# Substitutions in a minibinder against shikimate kinase

The target is shikimate kinase from Actinomycetota.

Target sequence: MVAVLLTGMSGAGKSTALAALADRGVETVDTDVPGWIEVVHGEPLWREDRVRDLLDRPRDGPLVVSGTVANQGRFRDRFDAVVLLTAPLEVLLDRLEHRMTNLYGRTAAERAAVVRDTREVEPLLRAAATHVIDTTAEPETVVAALVAVLS

Starting binder sequence: SLVEGLSKEEKIELYYELFKNGELTSEFRLEFVKQISDIDFLREFVDYLKKAEYKSEEQRKDVFRRVRRVARFHIYETEGPDEKEAILEEL

The two are predicted to dock like this:
Amino acid sequence: MVAVLLTGMSGAGKSTALAALADRGVETVDTDVPGWIEVVHGEPLWREDRVRDLLDRPRDGPLVVSGTVANQGRFRDRFDAVVLLTAPLEVLLDRLEHRMTNLYGRTAAERAAVVRDTREVEPLLRAAATHVIDTTAEPETVVAALVAVLS
Amino acid sequence: SLVEGLSKEEKIELYYELFKNGELTSEFRLEFVKQISDIDFLREFVDYLKKAEYKSEEQRKDVFRRVRRVARFHIYETEGPDEKEAILEEL
């Protein structure tokens, strides 16, 4: 059965896309939550034993795993596809601002960190991706593209 | 190429300066990750970073963090990723 990694920078639309796939009965796992991550020298890394167990588990259908961590490439051979969700940097920043309340006075520092992280990391994610989907497209178009990858 | 004709030591010093003084351009970043696919290059680069001068502990930590991040997203698609990770953990 097909296993797909859904990756992308913060604000790219991973959670929204994952929810839409789950609504269609696709098995989904969001690894951006506690239990999947261990932090090593300030860098979030997958707990490799947990991810291996997930991928080794017998399943009746496709699996979509979402996450963006430095050691995700260790499992590249375990995924039939790697989908990068992307959007223009200003869109990423705008989406992230709308998710935060009462942090406006610290937005400048957070914006600088998002810009730096996106410039540093997204090119590496793109180089490893098998598919790239721009999430500024219509939601139905994005979901249809994801469903096509699962076929 | 931006690094054409540079020796290994000259490349190491260049990447140190680029990481220390800000962000790498996409071209330099792709060249950097290609170089660290060679574990001997990674070993020498990490040794250099550990001995190099920084204007503050904050700058040093930031350079170490950013080098680890950029390298980790690449090394797990190369040969010998566990050994390379061990080298990066020295930062």

All structures and binding outcomes here are predictions from computer-built interfaces, not measurements.

## 1. F73→H

Is it true that F73→H in the binder would leave binding unaffected? No, predicted binding drops sharply, and the starting design remains the current lead.

In helix 4, the binder's F73 rests against the target's V69, A70, V121, L124 and L125. With histidine, no reliable bound arrangement emerges. The smaller, more polar ring probably suits this hydrophobic patch poorly.

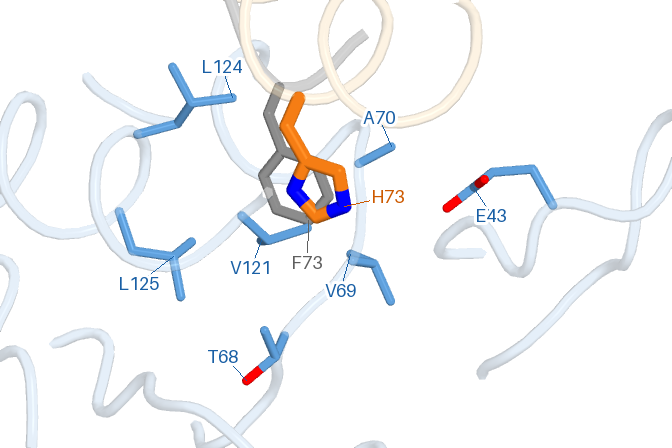
F73→H, with the old side chain in gray, the new one in orange, and target residues including V69, A70, V121, L124 and L125 in blue. In every panel, a dashed line is a polar contact in that particular model; the text counts only contacts that most of the models share.

## 2. R29→K + R68→M + R72→E + E77→R

Can you determine whether binding rises after R29→K + R68→M + R72→E + E77→R? It is predicted to fall steeply, so the set is discarded.

Originally, binder R29 in helix 2 hydrogen-bonds to the target's R119 backbone and touches its E120 and L124. In binder helix 4, R72 meets target A70, R68 grazes target H41, and E77 skims target G73 and A128. The new design cannot be placed with confidence, and no single substitution can be blamed.

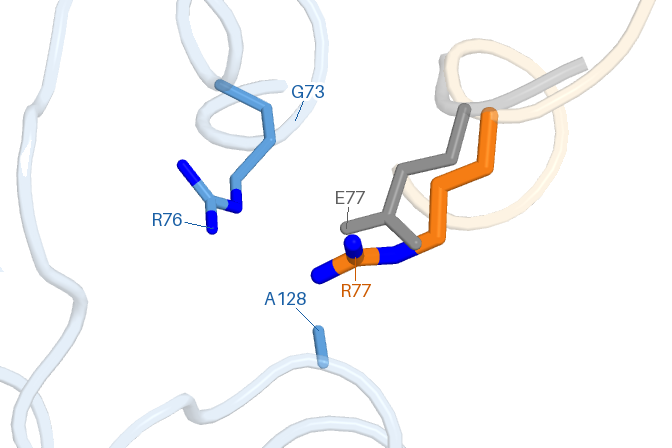
E77→R near target G73, R76 and A128, with the variant laid onto the earlier design's pose.

## 3. V70→L

Will V70→L let the binder engage the target more strongly? No, modelled binding is about as strong, and valine stays.

This helix 4 valine touches target L124. Leucine keeps that contact and also reaches target E120, which suggests room for a larger hydrophobic side chain but little reward for it.

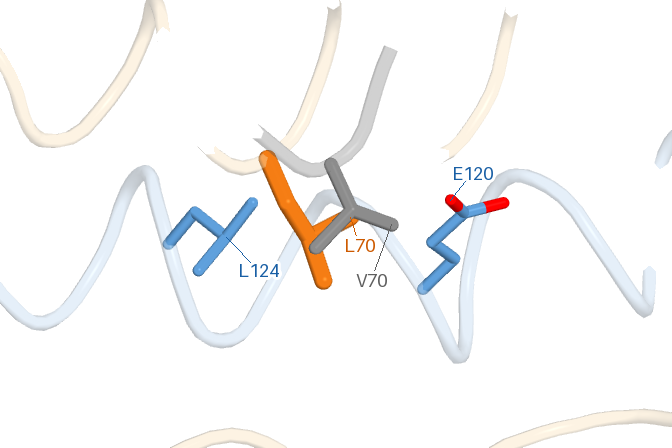
V70→L beside target E120 and L124.

## 4. R65→D + F73→Y + P81→A + E89→L

Relative to the current lead, is the R65→D + F73→Y + P81→A + E89→L design tighter or looser? Neither: predicted affinity roughly matches, and the lead is unchanged.

In binder helix 4, Y73 covers the same hydrophobic patch as phenylalanine, suggesting that a large aromatic ring is what matters. R65 sat near the like-charged target R116, whereas D65 has no lasting contact, and binder R66 now touches that arginine. In helix 5, A81 grazes target R74 as proline did, and L89 settles against target H41, which glutamate only brushed. Individual gains and losses could be cancelling.

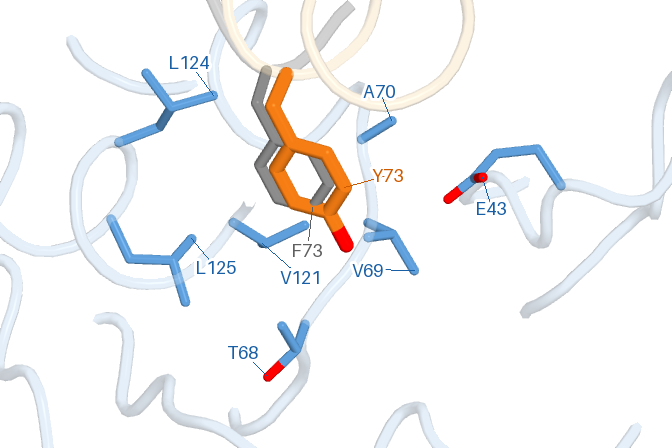
F73→Y among target residues including V69, A70, V121, L124 and L125.

## 5. G22→D + A86→K

Quick check on G22→D + A86→K: gain, loss, or wash? A predicted gain, and this design becomes the current lead.

Neither binder position, 22 in a loop or 86 in helix 5, contacts the target consistently before or after. Elsewhere, binder R65 now leans on target R116, and binder R69 comes near that same positive charge. These contacts do not explain the improvement.

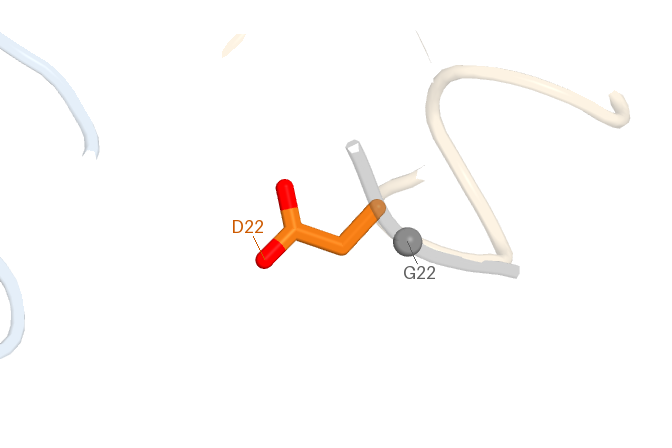
G22→D, with the old binder laid onto the new pose and no target residue close enough to draw.

## 6. R68→Q

Is it true that R68→Q would make no difference to binding? No, computed binding is much weaker, so arginine stays.

In the current lead, R68 of helix 4 hydrogen-bonds to the backbone of target H41, while the shorter, neutral glutamine finds no stable partner. Binder R66 and R69 also lose their salt bridges to target E120. These polar losses apparently outweigh new packing by binder S26, R29 and V33 against target P123, E120 and L124, respectively.

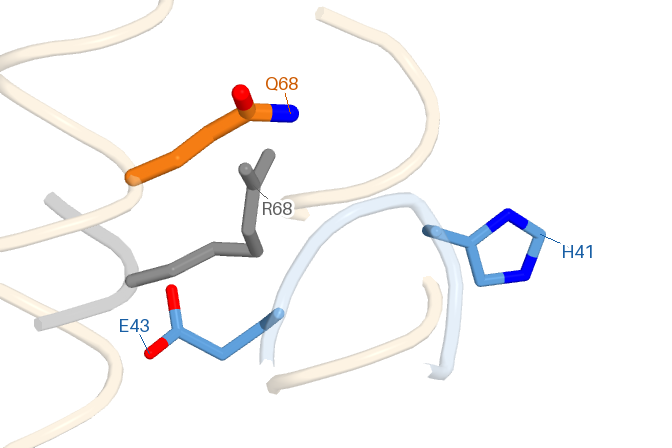
R68→Q near target H41 and E43.

## 7. R69→Y

Does binding rise after R69→Y? No, it is predicted to fall a long way, and the current lead holds.

From helix 4, binder R69 forms salt bridges with target E43, D117 and E120 and lies against target V121. The tyrosine design yields no trustworthy model of the complex. A neutral ring cannot pair with this acidic cluster as arginine does, which is the likely cause.

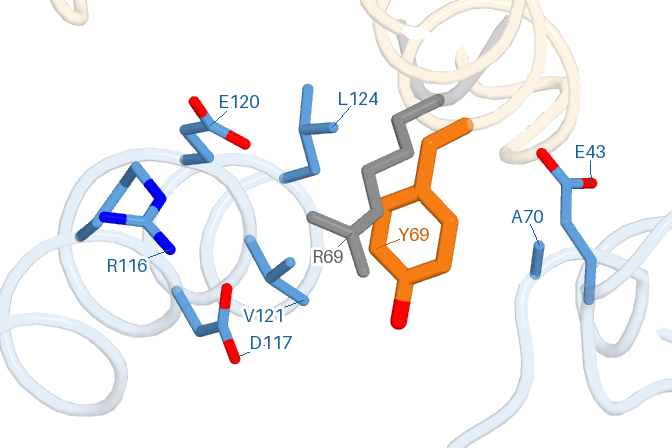
R69→Y amid target residues including E43, D117, E120 and V121.

## 8. E77→L

Will E77→L let the binder hold the target more strongly? Yes, predicted binding strengthens, and leucine is carried forward.

Glutamate at this helix 4 position has no persistent contact in the preceding lead, whereas leucine sits against target G73 and R76. A nonpolar side chain plausibly suits the surface left open by glycine and the aliphatic stem of arginine.

Other contacts shift too. Binder S26 meets target P123 and binder R29 bonds to the target's R119 backbone, while binder R65 and R66 give up salt bridges to target E120.

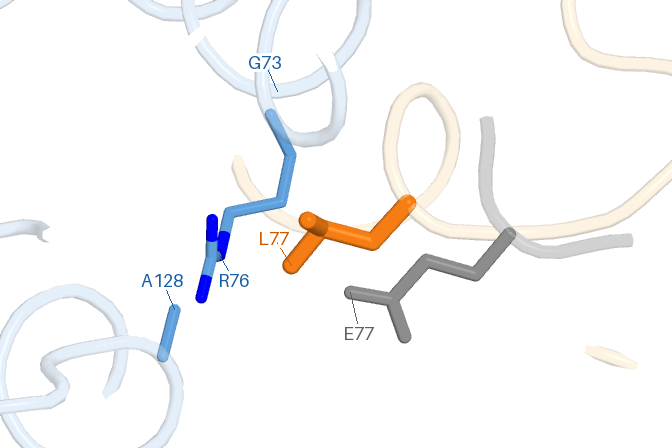
E77→L beside target G73, R76 and A128.

## 9. S26→F + R29→D + R72→V + P81→D

Compared with the current lead, does S26→F + R29→D + R72→V + P81→D give a tighter or a looser binder? A far looser one is predicted, and none of these is kept.

In binder helix 2, F26 only skims target P123, where serine sat closely. D29 loses arginine's hydrogen bonds to the backbone of target R119 and E120, and puts an acid against that glutamate. In helix 4, V72 touches target A70 where arginine touched target E43, and in helix 5, D81 loses proline's faint contact with target R74. Binder D82 also loses its salt bridge to R74. Any of these could contribute.

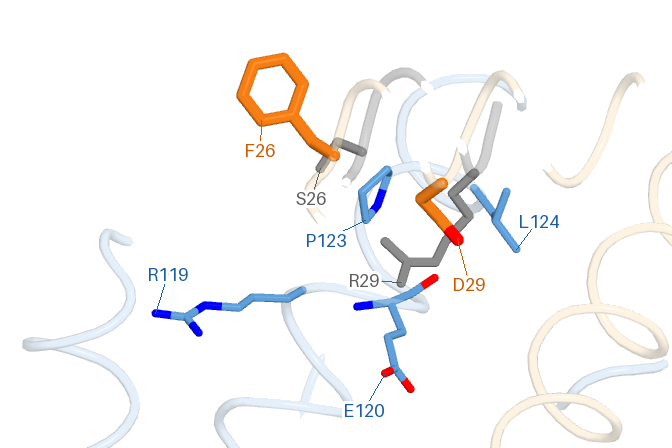
R29→D and S26→F near target R119, E120, P123 and L124.

## 10. R29→S

Quick check on R29→S: gain, loss, or wash? A large predicted gain, which makes this the current lead.

Binder R29 bonded to the backbone of target R119 and E120, but brought its positive charge close to that of R119. Serine keeps the E120 backbone bond and packing without the charge. In the adjacent loop, the backbone of binder L24 now bonds to target R119, L24 touches target E120, and binder D22 forms a salt bridge with target R116. A small, neutral residue seems to let this part of the binder fit better.

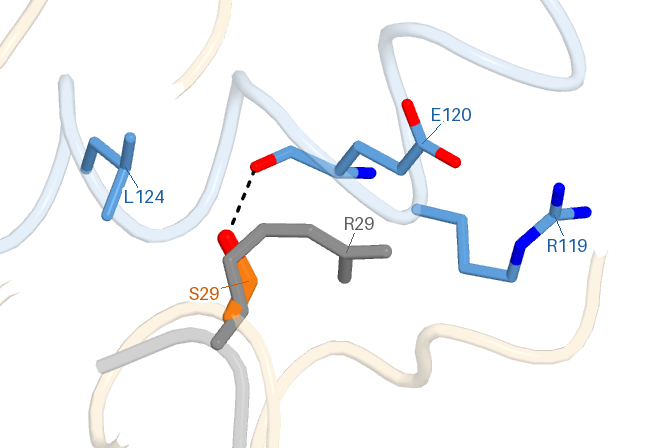
R29→S beside target R119, E120 and L124.

## 11. Y76→G

Is it true that Y76→G would leave binding unaffected? Yes, predicted binding is essentially the same, and the design is not adopted.

In helix 4, binder Y76 lies across target N71, G73 and R74, while glycine hardly reaches the latter two. Binder P81, however, gains packing and a hydrogen bond from its backbone to target R74, which may make up for the missing ring.

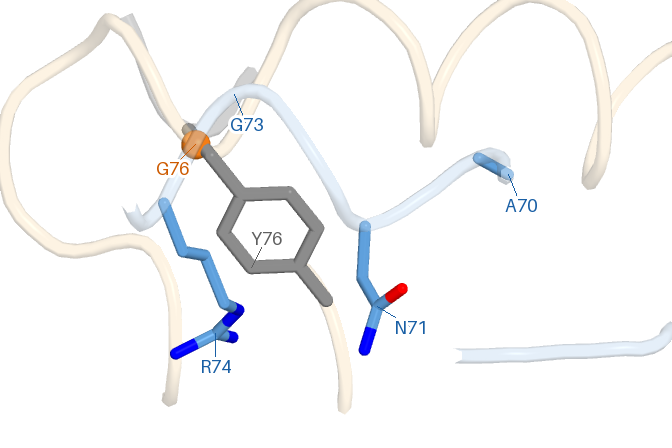
Y76→G near target A70, N71, G73 and R74.

## 12. S26→Q + R69→E + L77→E + D82→G

Can you determine whether binding rises after S26→Q + R69→E + L77→E + D82→G? Modelled binding falls heavily, so the current lead stands.

Binder E69 faces target E43 and D117 with like charge where arginine made salt bridges. G82 in helix 5 loses the salt bridge to target R74, and binder Q26 loses the bond to the target's R119 backbone. Binder E77 still touches target G73, but trades target R76 for A128. The charge reversal is a natural suspect, though it is not tested alone.

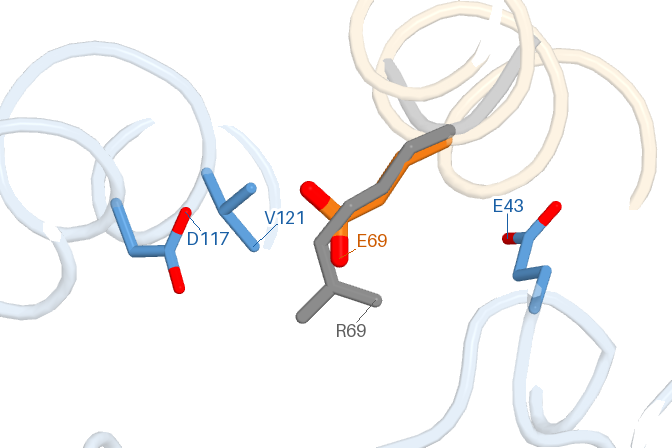
R69→E facing target E43, D117 and V121.

## 13. Y48→F

Will Y48→F let the binder engage the target more strongly? No, it is expected to bind about as strongly, and tyrosine stays.

Neither ring at this helix 3 position makes regular contact with the target, so removing the hydroxyl presumably changes little at the interface.

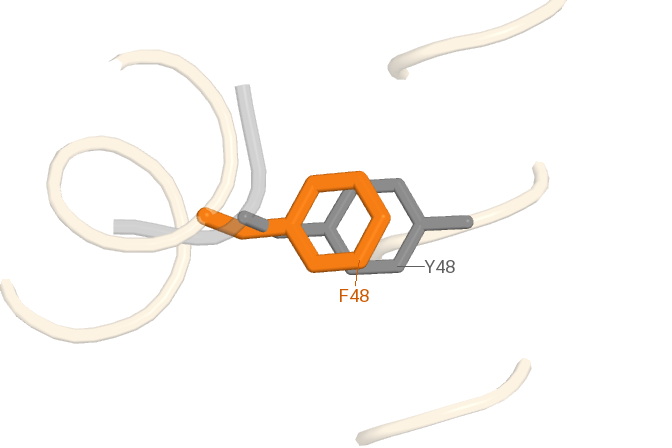
Y48→F, with no target residue near enough to draw.

## 14. E79→D

Relative to the current lead, is the E79→D design tighter or looser? Neither: computed affinity is similar, and the substitution is left out.

This binder residue lies in the loop between helices 4 and 5. Shortening it preserves the negative charge, and neither acid has a lasting partner on the target.

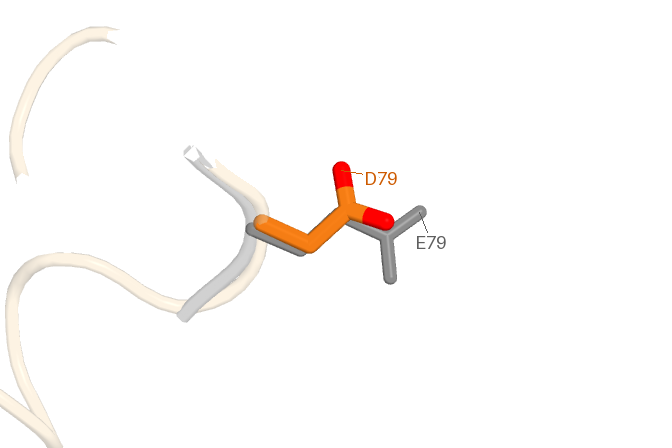
E79→D, with no target residue within drawing range.

## 15. T25→D

Is T25→D a gain, a loss, or a wash? A predicted wash, so threonine remains.

In the binder loop before helix 2, aspartate rests against target R119, which threonine only brushed, but forms no salt bridge. Binder S26 meanwhile loses its hydrogen bond to the R119 backbone, and the changes may offset each other.

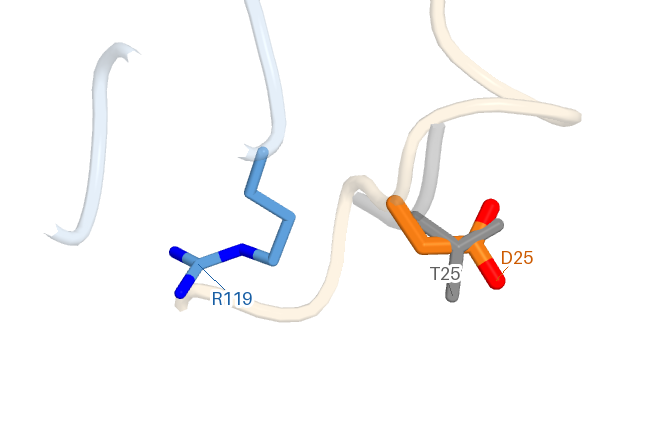
T25→D beside target R119.

## 16. Y76→H

Is it true that Y76→H would leave binding as it is? Yes, modelled binding hardly moves, and the current lead is retained.

Histidine touches target N71, G73 and R74 just as tyrosine does. Together with the glycine result, this suggests that the target asks little of the binder's side chain at position 76.

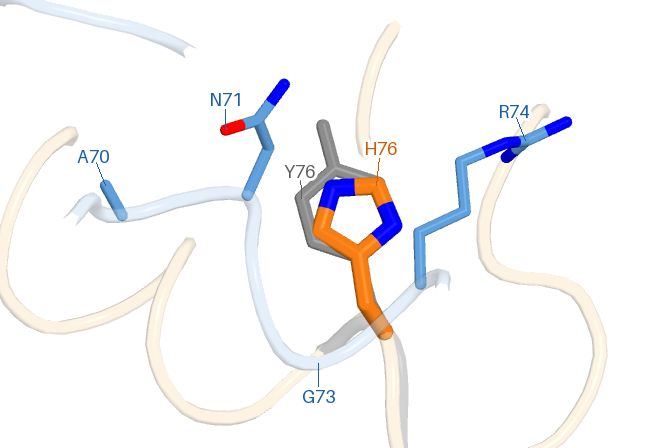
Y76→H near target A70, N71, G73 and R74.

## 17. Y15→F + R43→Q + K55→D + Y76→G

Does binding rise after Y15→F + R43→Q + K55→D + Y76→G? Yes, it is predicted to rise, and all four substitutions are kept.

Binder positions 15 (helix 1), 43 (helix 3) and 55 (a loop) have no consistent target contact before or after. G76 again gives up the ring's packing while the backbone of binder P81 bonds to target R74. Binder D22 exchanges a salt bridge to target R119 for a hydrogen bond from its own backbone, rests against target R116, and no longer sits near the like-charged target E120.

Y76→G alone made little difference, so the gain seems to need the other substitutions or their combination. The contacts do not reveal which.

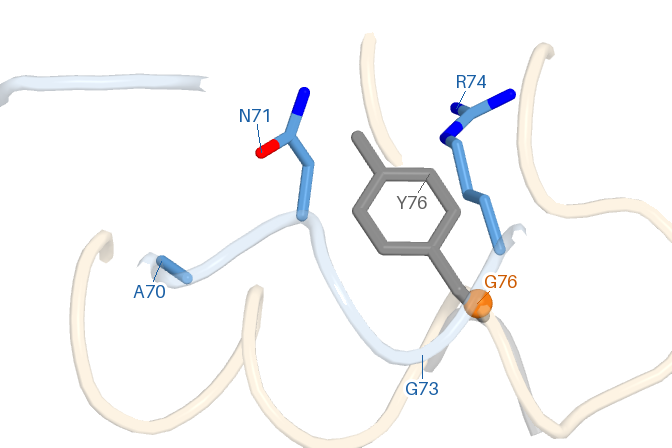
Y76→G alongside target A70, N71, G73 and R74.

## What this target wants from a binder

Design 17 is the best overall, with a confidently modelled interface and far better predicted binding than the start. It carries Y15→F + G22→D + R29→S + R43→Q + K55→D + Y76→G + E77→L + A86→K.

Final binder sequence: SLVEGLSKEEKIELFYELFKNDELTSEFSLEFVKQISDIDFLQEFVDYLKKAEYDSEEQRKDVFRRVRRVARFHIGLTEGPDEKEKILEEL

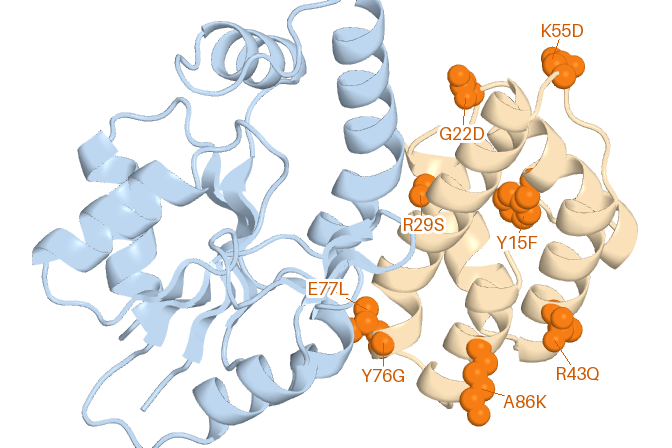
The final complex, with the target in pale blue, the binder in pale orange, and side chains that differ from the start as orange spheres.

The predictions favor an interface centred on binder helix 4. They call for a large aromatic ring at 73 over the target's V69, A70, V121, L124 and L125, and arginine at 69 to pair with target E43 and D117. They also favor arginine at binder position 68 beside target H41, and leucine at 77 against target G73 and R76.

In binder helix 2, they favor a small, neutral hydrogen-bond donor, serine, at 29. With it, the binder's D22, L24 and S26 engage the target's R116, R119 and E120. On the other flank, binder D82 pairs with target R74, although its contribution is never isolated. Binder positions 25, 48, 70, 76 and 79 tolerate the substitutions tried.

The predictions argue against histidine at binder position 73, glutamine at 68, and giving up the positive charge at 69. Acids facing the target's E43, D117 or E120 also look unfavorable, though that evidence comes from designs with several substitutions.